# Fitting an antibody to a DUF1413 domain

A lone tryptophan, in the company of several lysines and an arginine, marks this site on a DUF1413 domain-containing protein from Bacillota. The binder is an antibody Fv. All structures and effects on binding described here are inferred by computation, and none has been measured.

Target sequence: MIITSETSLSDLFEIAIKATKDLSPNEEFIVKDLFRGFEWNRIPKGNRTKLGSQFFTYVNSNKCENIIALGKTAQNQQRYKSTI

Starting antibody: VH: QITLKESGPTLVKPTQTLTLTCSFSGFSLSTDDMAVGWIRQPPGKALEWLALIYDDDSKDHTTSLKTRLTISKDTSKNQVVLTMTNMDPVDTATYYCARILTGDGFPYFPYDIWGQGTTVTVSS VL: ELVLTQPPSVSAAPGQKVTISCSGSSSNIDLFLLSWYQQLPGTAPKLLIYDNNQRPSGIPDRFSGSKSGTSATLGITGLQTGDEADYYCGTFDFSHDESVFGGGTELTVL

The predicted pose of the binder on its target:
Amino acid sequence: MIITSETSLSDLFEIAIKATKDLSPNEEFIVKDLFRGFEWNRIPKGNRTKLGSQFFTYVNSNKCENIIALGKTAQNQQRYKSTI
Amino acid sequence: QITLKESGPTLVKPTQTLTLTCSFSGFSLSTDDMAVGWIRQPPGKALEWLALIYDDDSKDHTTSLKTRLTISKDTSKNQVVLTMTNMDPVDTATYYCARILTGDGFPYFPYDIWGQGTTVTVSS
Amino acid sequence: ELVLTQPPSVSAAPGQKVTISCSGSSSNIDLFLLSWYQQLPGTAPKLLIYDNNQRPSGIPDRFSGSKSGTSATLGITGLQTGDEADYYCGTFDFSHDESVFGGGTELTVL
């Protein structure tokens, strides 16, 4: 799927979740890392923020058991870790 | 020091267009990852969200009022402007602007800094 | 559409504990980050709690938040007469791209 400025939040979320399947155990990441750099730059900042919040809520829900939230980076980005 | 202040008319007549300005300081909608929104409160009633504008000029509007609302920004003046067409007495309320920190994939924060509000009465 | 429902009023004596609930549709509220706002009479709302249970700097620890399933709760211990206010829960509904506030709860300290 080609990501554009018109790509829906639900599609972006599904892409992010699918990308987490390729993580190694104990690998740390931020949501931006789940996209190629040029893909991320196409996403409007409002949708980057909404995606970040949706992903954070998913990770902290009962529905996600393979990713944990860590602290934030110096640039205030939420970090995560794959538990397997 | 982060502050926001609402300005505009305190009395408008039915059918007129309301224009409100939010003037802020201590952050920038051109270089910082921020958004500014508008929330209103009719006398004795609950908070009602209206619209939000992000630093990249993307916008969200409440569905019920979307055709009546326009939100814009002037980053050189640190201002956000809300325009609401076809005013009616039921639109009498205190109007607040408020800030959200956004980010490059940050979790979405709530409205952390609010202006003092401006009261708009819609009456003949 | 997400609707956040709060009791219209609660009351308790000074020094007591009170809780204020915020309920959403069963499938939606567990996907959202909840916030709480205090609105003292004649003033703008003030952020008390964000991200379900986090306090901004300057908010005393007698204010607490939690979220479980379809419900969120604001807890206030050691009630003071200065806590008389309206309290609102809020979130962002990602399914509809809207901020949503609850109907508000009037706290009376008797």

Antibody residues carry H: for the heavy chain or L: for the light chain and are numbered sequentially along each. Target residues have no prefix. Each mutant is compared with its parent, the best design so far.

## CDR-H3 around Thr49 and Trp40

The first mutant has valine in place of H:Thr102 in CDR-H3 and glutamate in place of L:Asp30 in CDR-L1. The old residues only graze Thr49 and Thr57, respectively. The pair is expected to help, and this mutant becomes the parent. Valine packs against Thr49, while glutamate stays peripheral. Trading a hydroxyl for a methyl may suit the methyl group of Thr49, although neither substitution is tested alone.

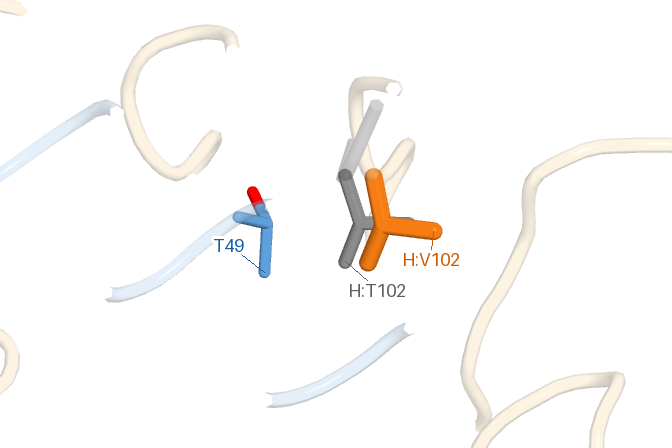
Valine in place of H:Thr102 beside Thr49, with the old side chain gray, the new one orange and the target blue. The close-ups each come from a single predicted structure, whose polar contacts are dashed; only those that persist from model to model count as bonds in the text.

Next come glutamate in place of H:Asp33, valine in place of H:Asp104 and histidine in place of H:Pro107. H:Asp33, in CDR-H1, forms a salt bridge with Lys45. H:Asp104 pairs with Lys32 and Arg48 and hydrogen-bonds to Trp40, while the proline rests on Phe56 and Gln78. This set is expected to hurt. All three salt bridges disappear, valine keeps only packing on Trp40, and histidine keeps only Gln78. Lost charge pairing is a likely cost.

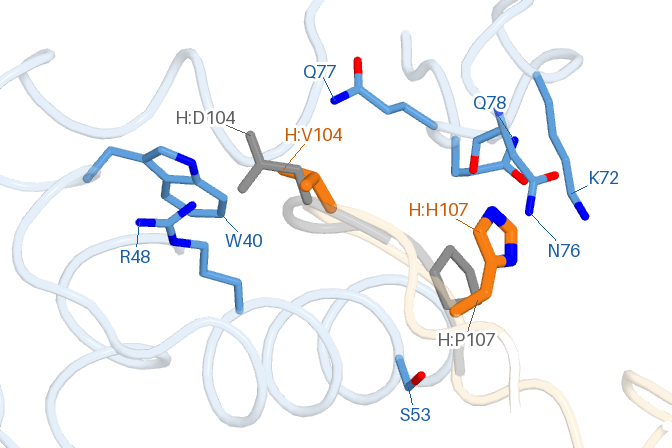
Histidine in place of H:Pro107 and valine in place of H:Asp104, with Trp40, Arg48 and Gln78.

Another mutant puts threonine in place of H:Val102, serine in place of H:Tyr108 and asparagine in place of L:Asp97. Both old heavy-chain residues lie against Thr49, and the CDR-L3 aspartate pairs with Lys50. Together the substitutions are expected to hurt. Serine preserves a backbone hydrogen bond to Ser53, but both positions lose their packing on Thr49, and the salt bridge becomes a hydrogen bond. New contacts from H:Phe109 to Thr49 and Lys50 apparently do not compensate.

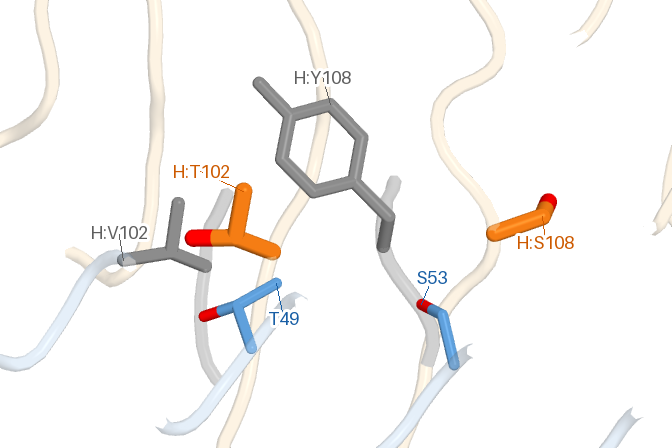
Serine in place of H:Tyr108 and threonine in place of H:Val102, with Thr49 and Ser53.

## The contacts at Pro44, Asn76 and Thr57

In the parent, H:Ser58 of CDR-H2 brushes Pro44 and Gly46, while H:Gly103 and L:Leu31 make backbone hydrogen bonds to Thr49 and Thr57, respectively. The mutant has glutamate in place of H:Ser58, serine in place of H:Gly103 and asparagine in place of L:Leu31. The combination is expected to help, and all three are carried forward. Glutamate lies against Pro44, serine packs on Asn76 and hydrogen-bonds to its backbone, and asparagine keeps the Thr57 bond. The added heavy-chain contacts may account for the gain.

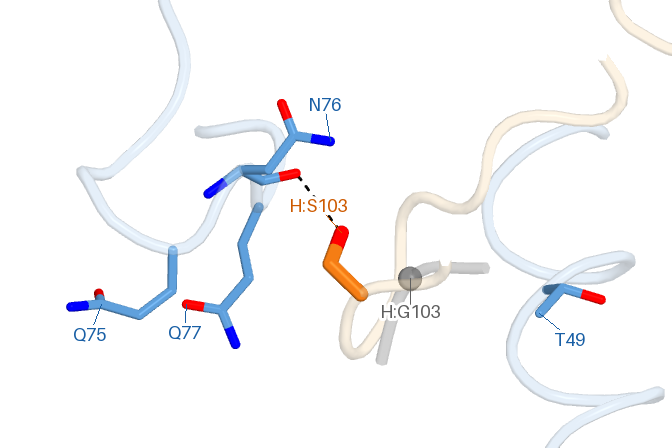
Serine in place of H:Gly103, with Thr49, Gln75, Asn76 and Gln77.

A light-chain mutant combines glycine in place of L:Glu30, leucine in place of L:Phe32 and lysine in place of L:Gln54. The glutamate skims Thr57, the phenylalanine packs against the target's Leu9 and Gln54, and L:Gln54 has no lasting contact. These substitutions are expected to hurt badly. None of the new residues holds on to the target, and several heavy-chain contacts rearrange. Removing the aromatic ring may alter how the antibody sits.

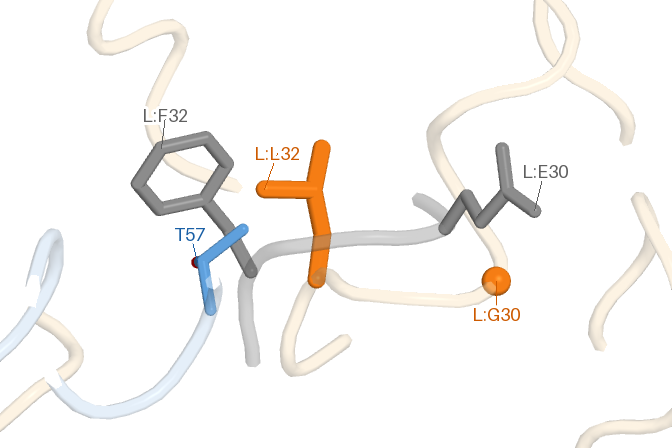
Leucine in place of L:Phe32 and glycine in place of L:Glu30 near Thr57, with the parent laid onto the mutant's pose.

## The middle of CDR-H3 and the target's strands

H:Ser103 bonds to Asn76, H:Gly105 lies loosely near Val31 and Trp40, and H:Phe106 packs against Phe56, Lys72 and Gln78. Putting methionine in place of H:Ser103, threonine in place of H:Gly105 and lysine in place of H:Phe106 is expected to hurt. Threonine gains contacts with Ile30, Val31 and the Gln78 backbone, but methionine and lysine make only glancing ones, and H:Asp104 loses Lys32. A positive charge probably makes a poor replacement for a ring on this basic surface.

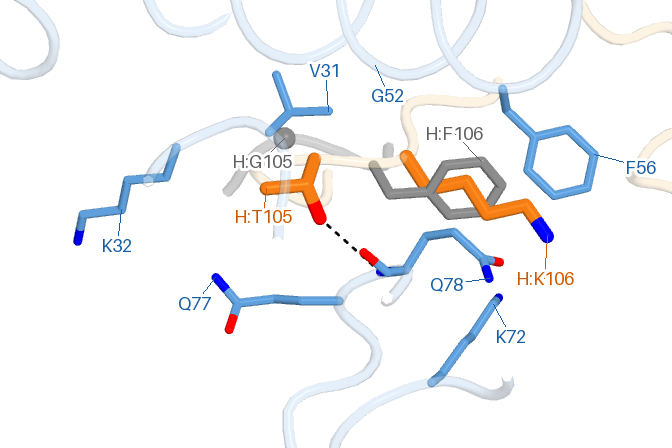
Lysine in place of H:Phe106 and threonine in place of H:Gly105, with Val31, Lys32, Phe56, Lys72 and Gln78.

The same stretch now receives tyrosine in place of H:Ser103, glutamine in place of H:Asp104 and leucine in place of H:Phe106. These positions supply the Asn76 bond, the salt bridges to Lys32 and Arg48, and the ring packing just described. The mutant is expected to hurt binding. Tyrosine still bonds to Asn76 and glutamine hydrogen-bonds to Trp40 and Arg48, but the salt bridges are gone and leucine reaches only Gln78. Lost charge and reduced packing could both contribute.

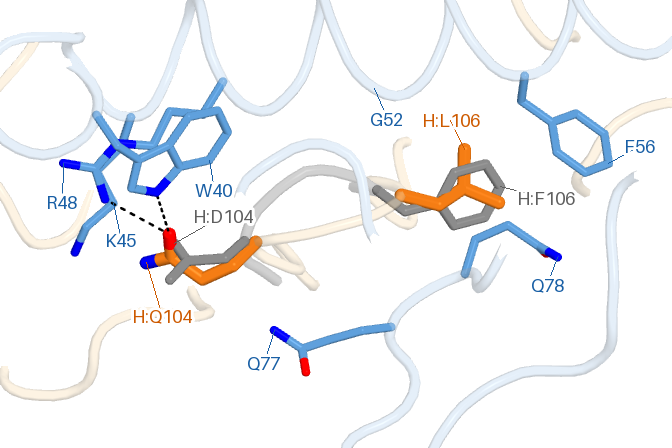
Leucine in place of H:Phe106 and glutamine in place of H:Asp104, with Trp40, Arg48, Phe56 and Gln78.

## Along the helix from Lys45 to Thr57

H:Asp56 in CDR-H2 hydrogen-bonds to the Lys45 backbone, H:Phe109 has no stable contact, and L:Phe92 in CDR-L3 leans on Lys50. Leucine in place of H:Asp56, histidine in place of H:Phe109 and isoleucine in place of L:Phe92 are together expected to hurt. Leucine still packs on Lys45 but cannot make the bond, isoleucine loses Lys50, and histidine merely grazes Asn76. A looser hold on both lysines is a plausible cause.

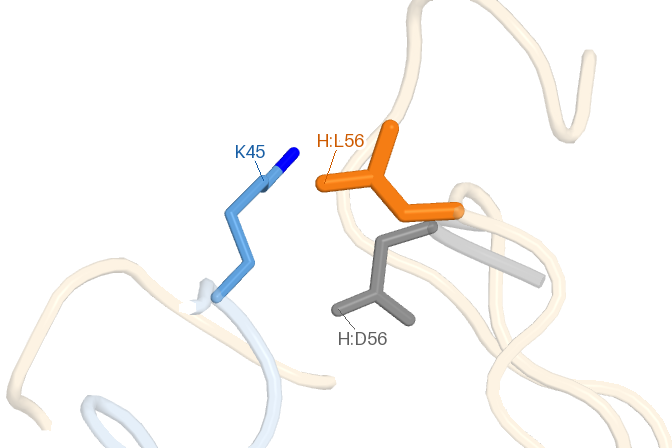
Leucine in place of H:Asp56 beside Lys45, with the parent laid onto the mutant's pose.

The next mutant carries tyrosine in place of H:Asp55, serine in place of L:Glu30 and tryptophan in place of L:Phe32. The old residues respectively pair with Lys45, skim Thr57, and cover Leu9 and Gln54. This is expected to hurt severely. No reliable bound arrangement emerges, so new contacts cannot be read. Removing an acid while adding two bulky rings may spoil the fit.

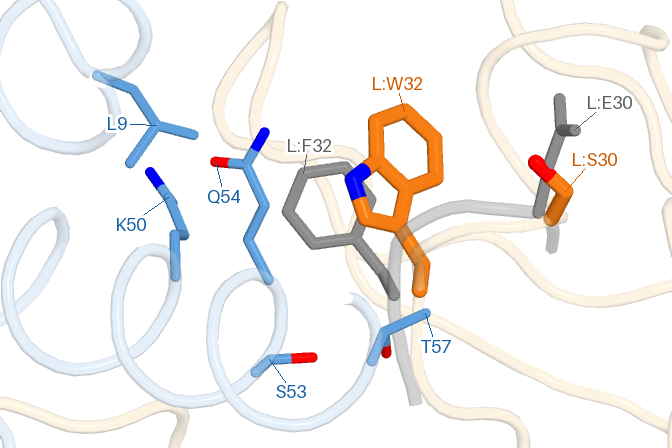
Tryptophan in place of L:Phe32 and serine in place of L:Glu30, laid onto the parent's pose near Leu9, Gln54 and Thr57.

Consider threonine in place of H:Tyr108, leucine in place of L:Asn31 and valine in place of L:Ser95. Of these, only the asparagine steadily touches the target in this parent, through its backbone bond to Thr57. The trio is expected to hurt a great deal. Yet leucine keeps that bond and the other two remain out of contact, so the contacts do not explain the result.

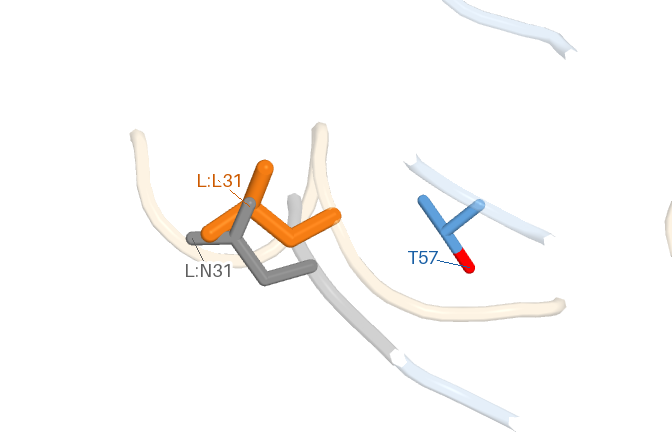
Leucine in place of L:Asn31 beside Thr57.

## CDR-H3 and the neighboring light-chain loops

H:Gly105 sits lightly by Val31 and Trp40, H:Pro107 now rests on Gly52, and L:Asp51 in CDR-L2 pairs with Lys72. With tyrosine in place of H:Gly105, histidine in place of H:Pro107 and phenylalanine in place of L:Asp51, the change is expected to hurt greatly. The mutant cannot be placed on the target with confidence. Crowding, an altered loop shape and removal of the acid are all possible reasons.

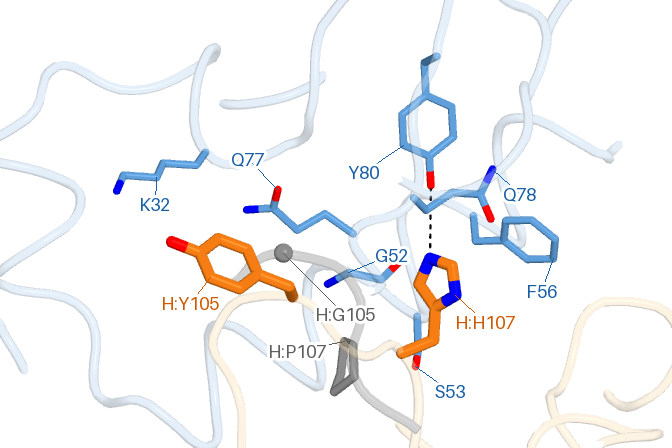
Histidine in place of H:Pro107 and tyrosine in place of H:Gly105, with Lys32, Gly52, Phe56 and Gln78.

Glutamate in place of H:Asp104 comes with leucine in place of H:Tyr111 and leucine in place of L:Phe32. The aspartate engages Lys32, Arg48 and Trp40, the tyrosine has no steady partner, and the phenylalanine covers Leu9 and Gln54. The set is expected to hurt substantially. Glutamate retains both salt bridges, whereas neither leucine holds a contact and L:Leu33 loses Ser53. That points tentatively toward the light chain.

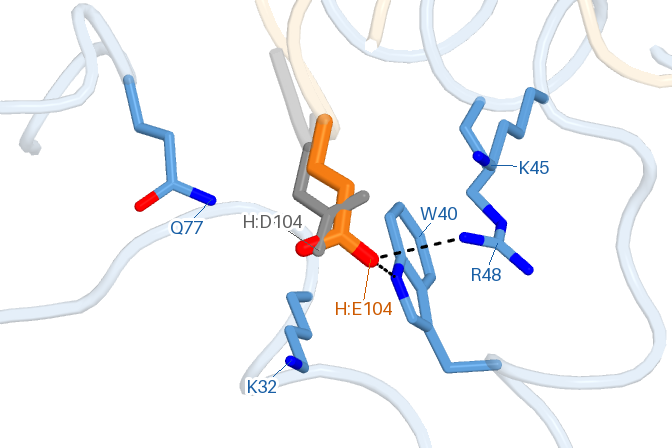
Glutamate in place of H:Asp104, with Lys32, Trp40 and Arg48.

A double mutant has tyrosine in place of H:Phe106, which touches Phe56, Lys72 and Gln78, and leucine in place of L:Phe32, which touches Leu9 and Gln54. It is expected to hurt binding sharply. Tyrosine packs on Lys72 and Asn76, while leucine only brushes Thr57. Every mutant with this leucine shows a large predicted loss despite different companions, making it the likelier cause.

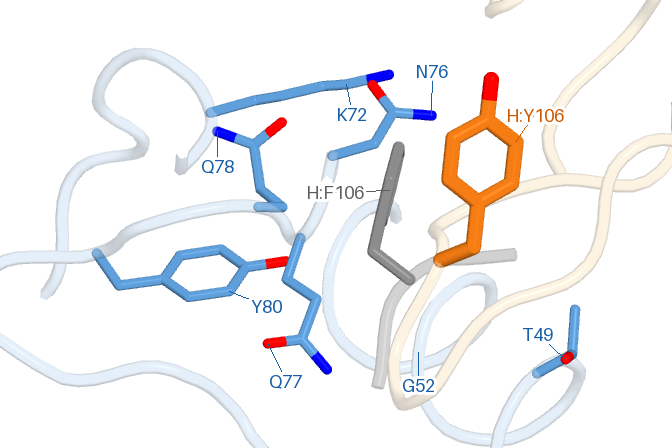
Tyrosine in place of H:Phe106, with Lys72, Asn76, Gln77 and Gln78.

Next are alanine in place of H:Val102, tyrosine in place of H:Phe109 and arginine in place of L:Phe32. The valine packs against Lys45 and Thr49, H:Phe109 has no lasting contact, and L:Phe32 lies on Leu9 and Gln54. These changes are expected to hurt heavily, and they yield no trustworthy model of the complex. Removing two packing groups while adding positive charge near a basic surface may be responsible.

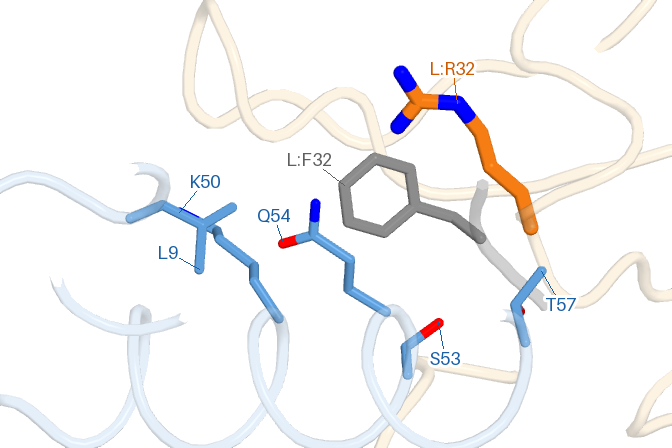
Arginine in place of L:Phe32, laid onto the parent's pose near Leu9, Lys50 and Gln54.

Another mutant brings aspartate in place of H:Gly105, tyrosine in place of H:Phe106 and aspartate in place of L:Glu98. The glycine grazes Val31, Trp40, Arg48 and Gly52, the phenylalanine meets Phe56, Lys72 and Gln78, and the glutamate has no steady contact. The combination is expected to help and is kept. H:Asp105 hydrogen-bonds to the Val31 backbone and packs against Val31, Trp40 and Gln77. Tyrosine lies on Lys72, Gln77 and Gln78, and L:Asp98 stays out of contact. A small acid may fill space left by glycine while the ring preserves packing, though their contributions cannot be separated.

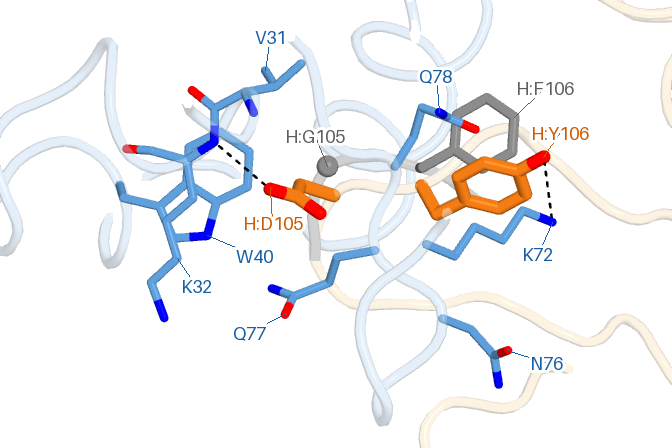
Tyrosine in place of H:Phe106 and aspartate in place of H:Gly105, with Val31, Trp40, Lys72, Gln77 and Gln78.

## The whole interface

That last mutant is the best design overall. It has a confidently modelled interface and is predicted to be far better than the start. It carries H:Glu58, H:Val102, H:Ser103, H:Asp105, H:Tyr106, L:Glu30, L:Asn31 and L:Asp98.

Final antibody: VH: QITLKESGPTLVKPTQTLTLTCSFSGFSLSTDDMAVGWIRQPPGKALEWLALIYDDDEKDHTTSLKTRLTISKDTSKNQVVLTMTNMDPVDTATYYCARILVSDDYPYFPYDIWGQGTTVTVSS VL: ELVLTQPPSVSAAPGQKVTISCSGSSSNIENFLLSWYQQLPGTAPKLLIYDNNQRPSGIPDRFSGSKSGTSATLGITGLQTGDEADYYCGTFDFSHDDSVFGGGTELTVL

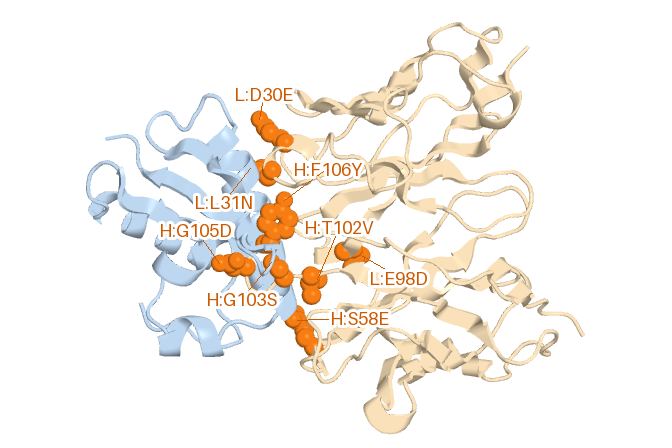
The final complex, with the target pale blue, the antibody pale orange and side chains that differ from the start as orange spheres.

The predictions favor acids facing the target's basic residues: H:Asp33 and H:Asp55 at Lys45, H:Asp60 and L:Asp97 at Lys50, L:Asp51 at Lys72, and H:Asp104 at Lys32 and Arg48 beside Trp40. H:Asp56, H:Glu58 and H:Asp105 add hydrogen bonds to the target's backbone.

For packing, they favor valine at H:102 against Thr49, a small polar residue at H:103 by Asn76, an aromatic ring at H:106 against the strands, and phenylalanine at L:92 against Lys50. The most consistent signal is to keep L:Phe32 over Leu9 and Gln54, since leucine, tryptophan and arginine all accompany large predicted losses.

They disfavor neutralizing the paired acids, replacing contact rings with aliphatic or positive side chains, and putting a bulky ring at H:105 or histidine at H:107. Because every mutant combines substitutions, each preference for a single position remains an inference.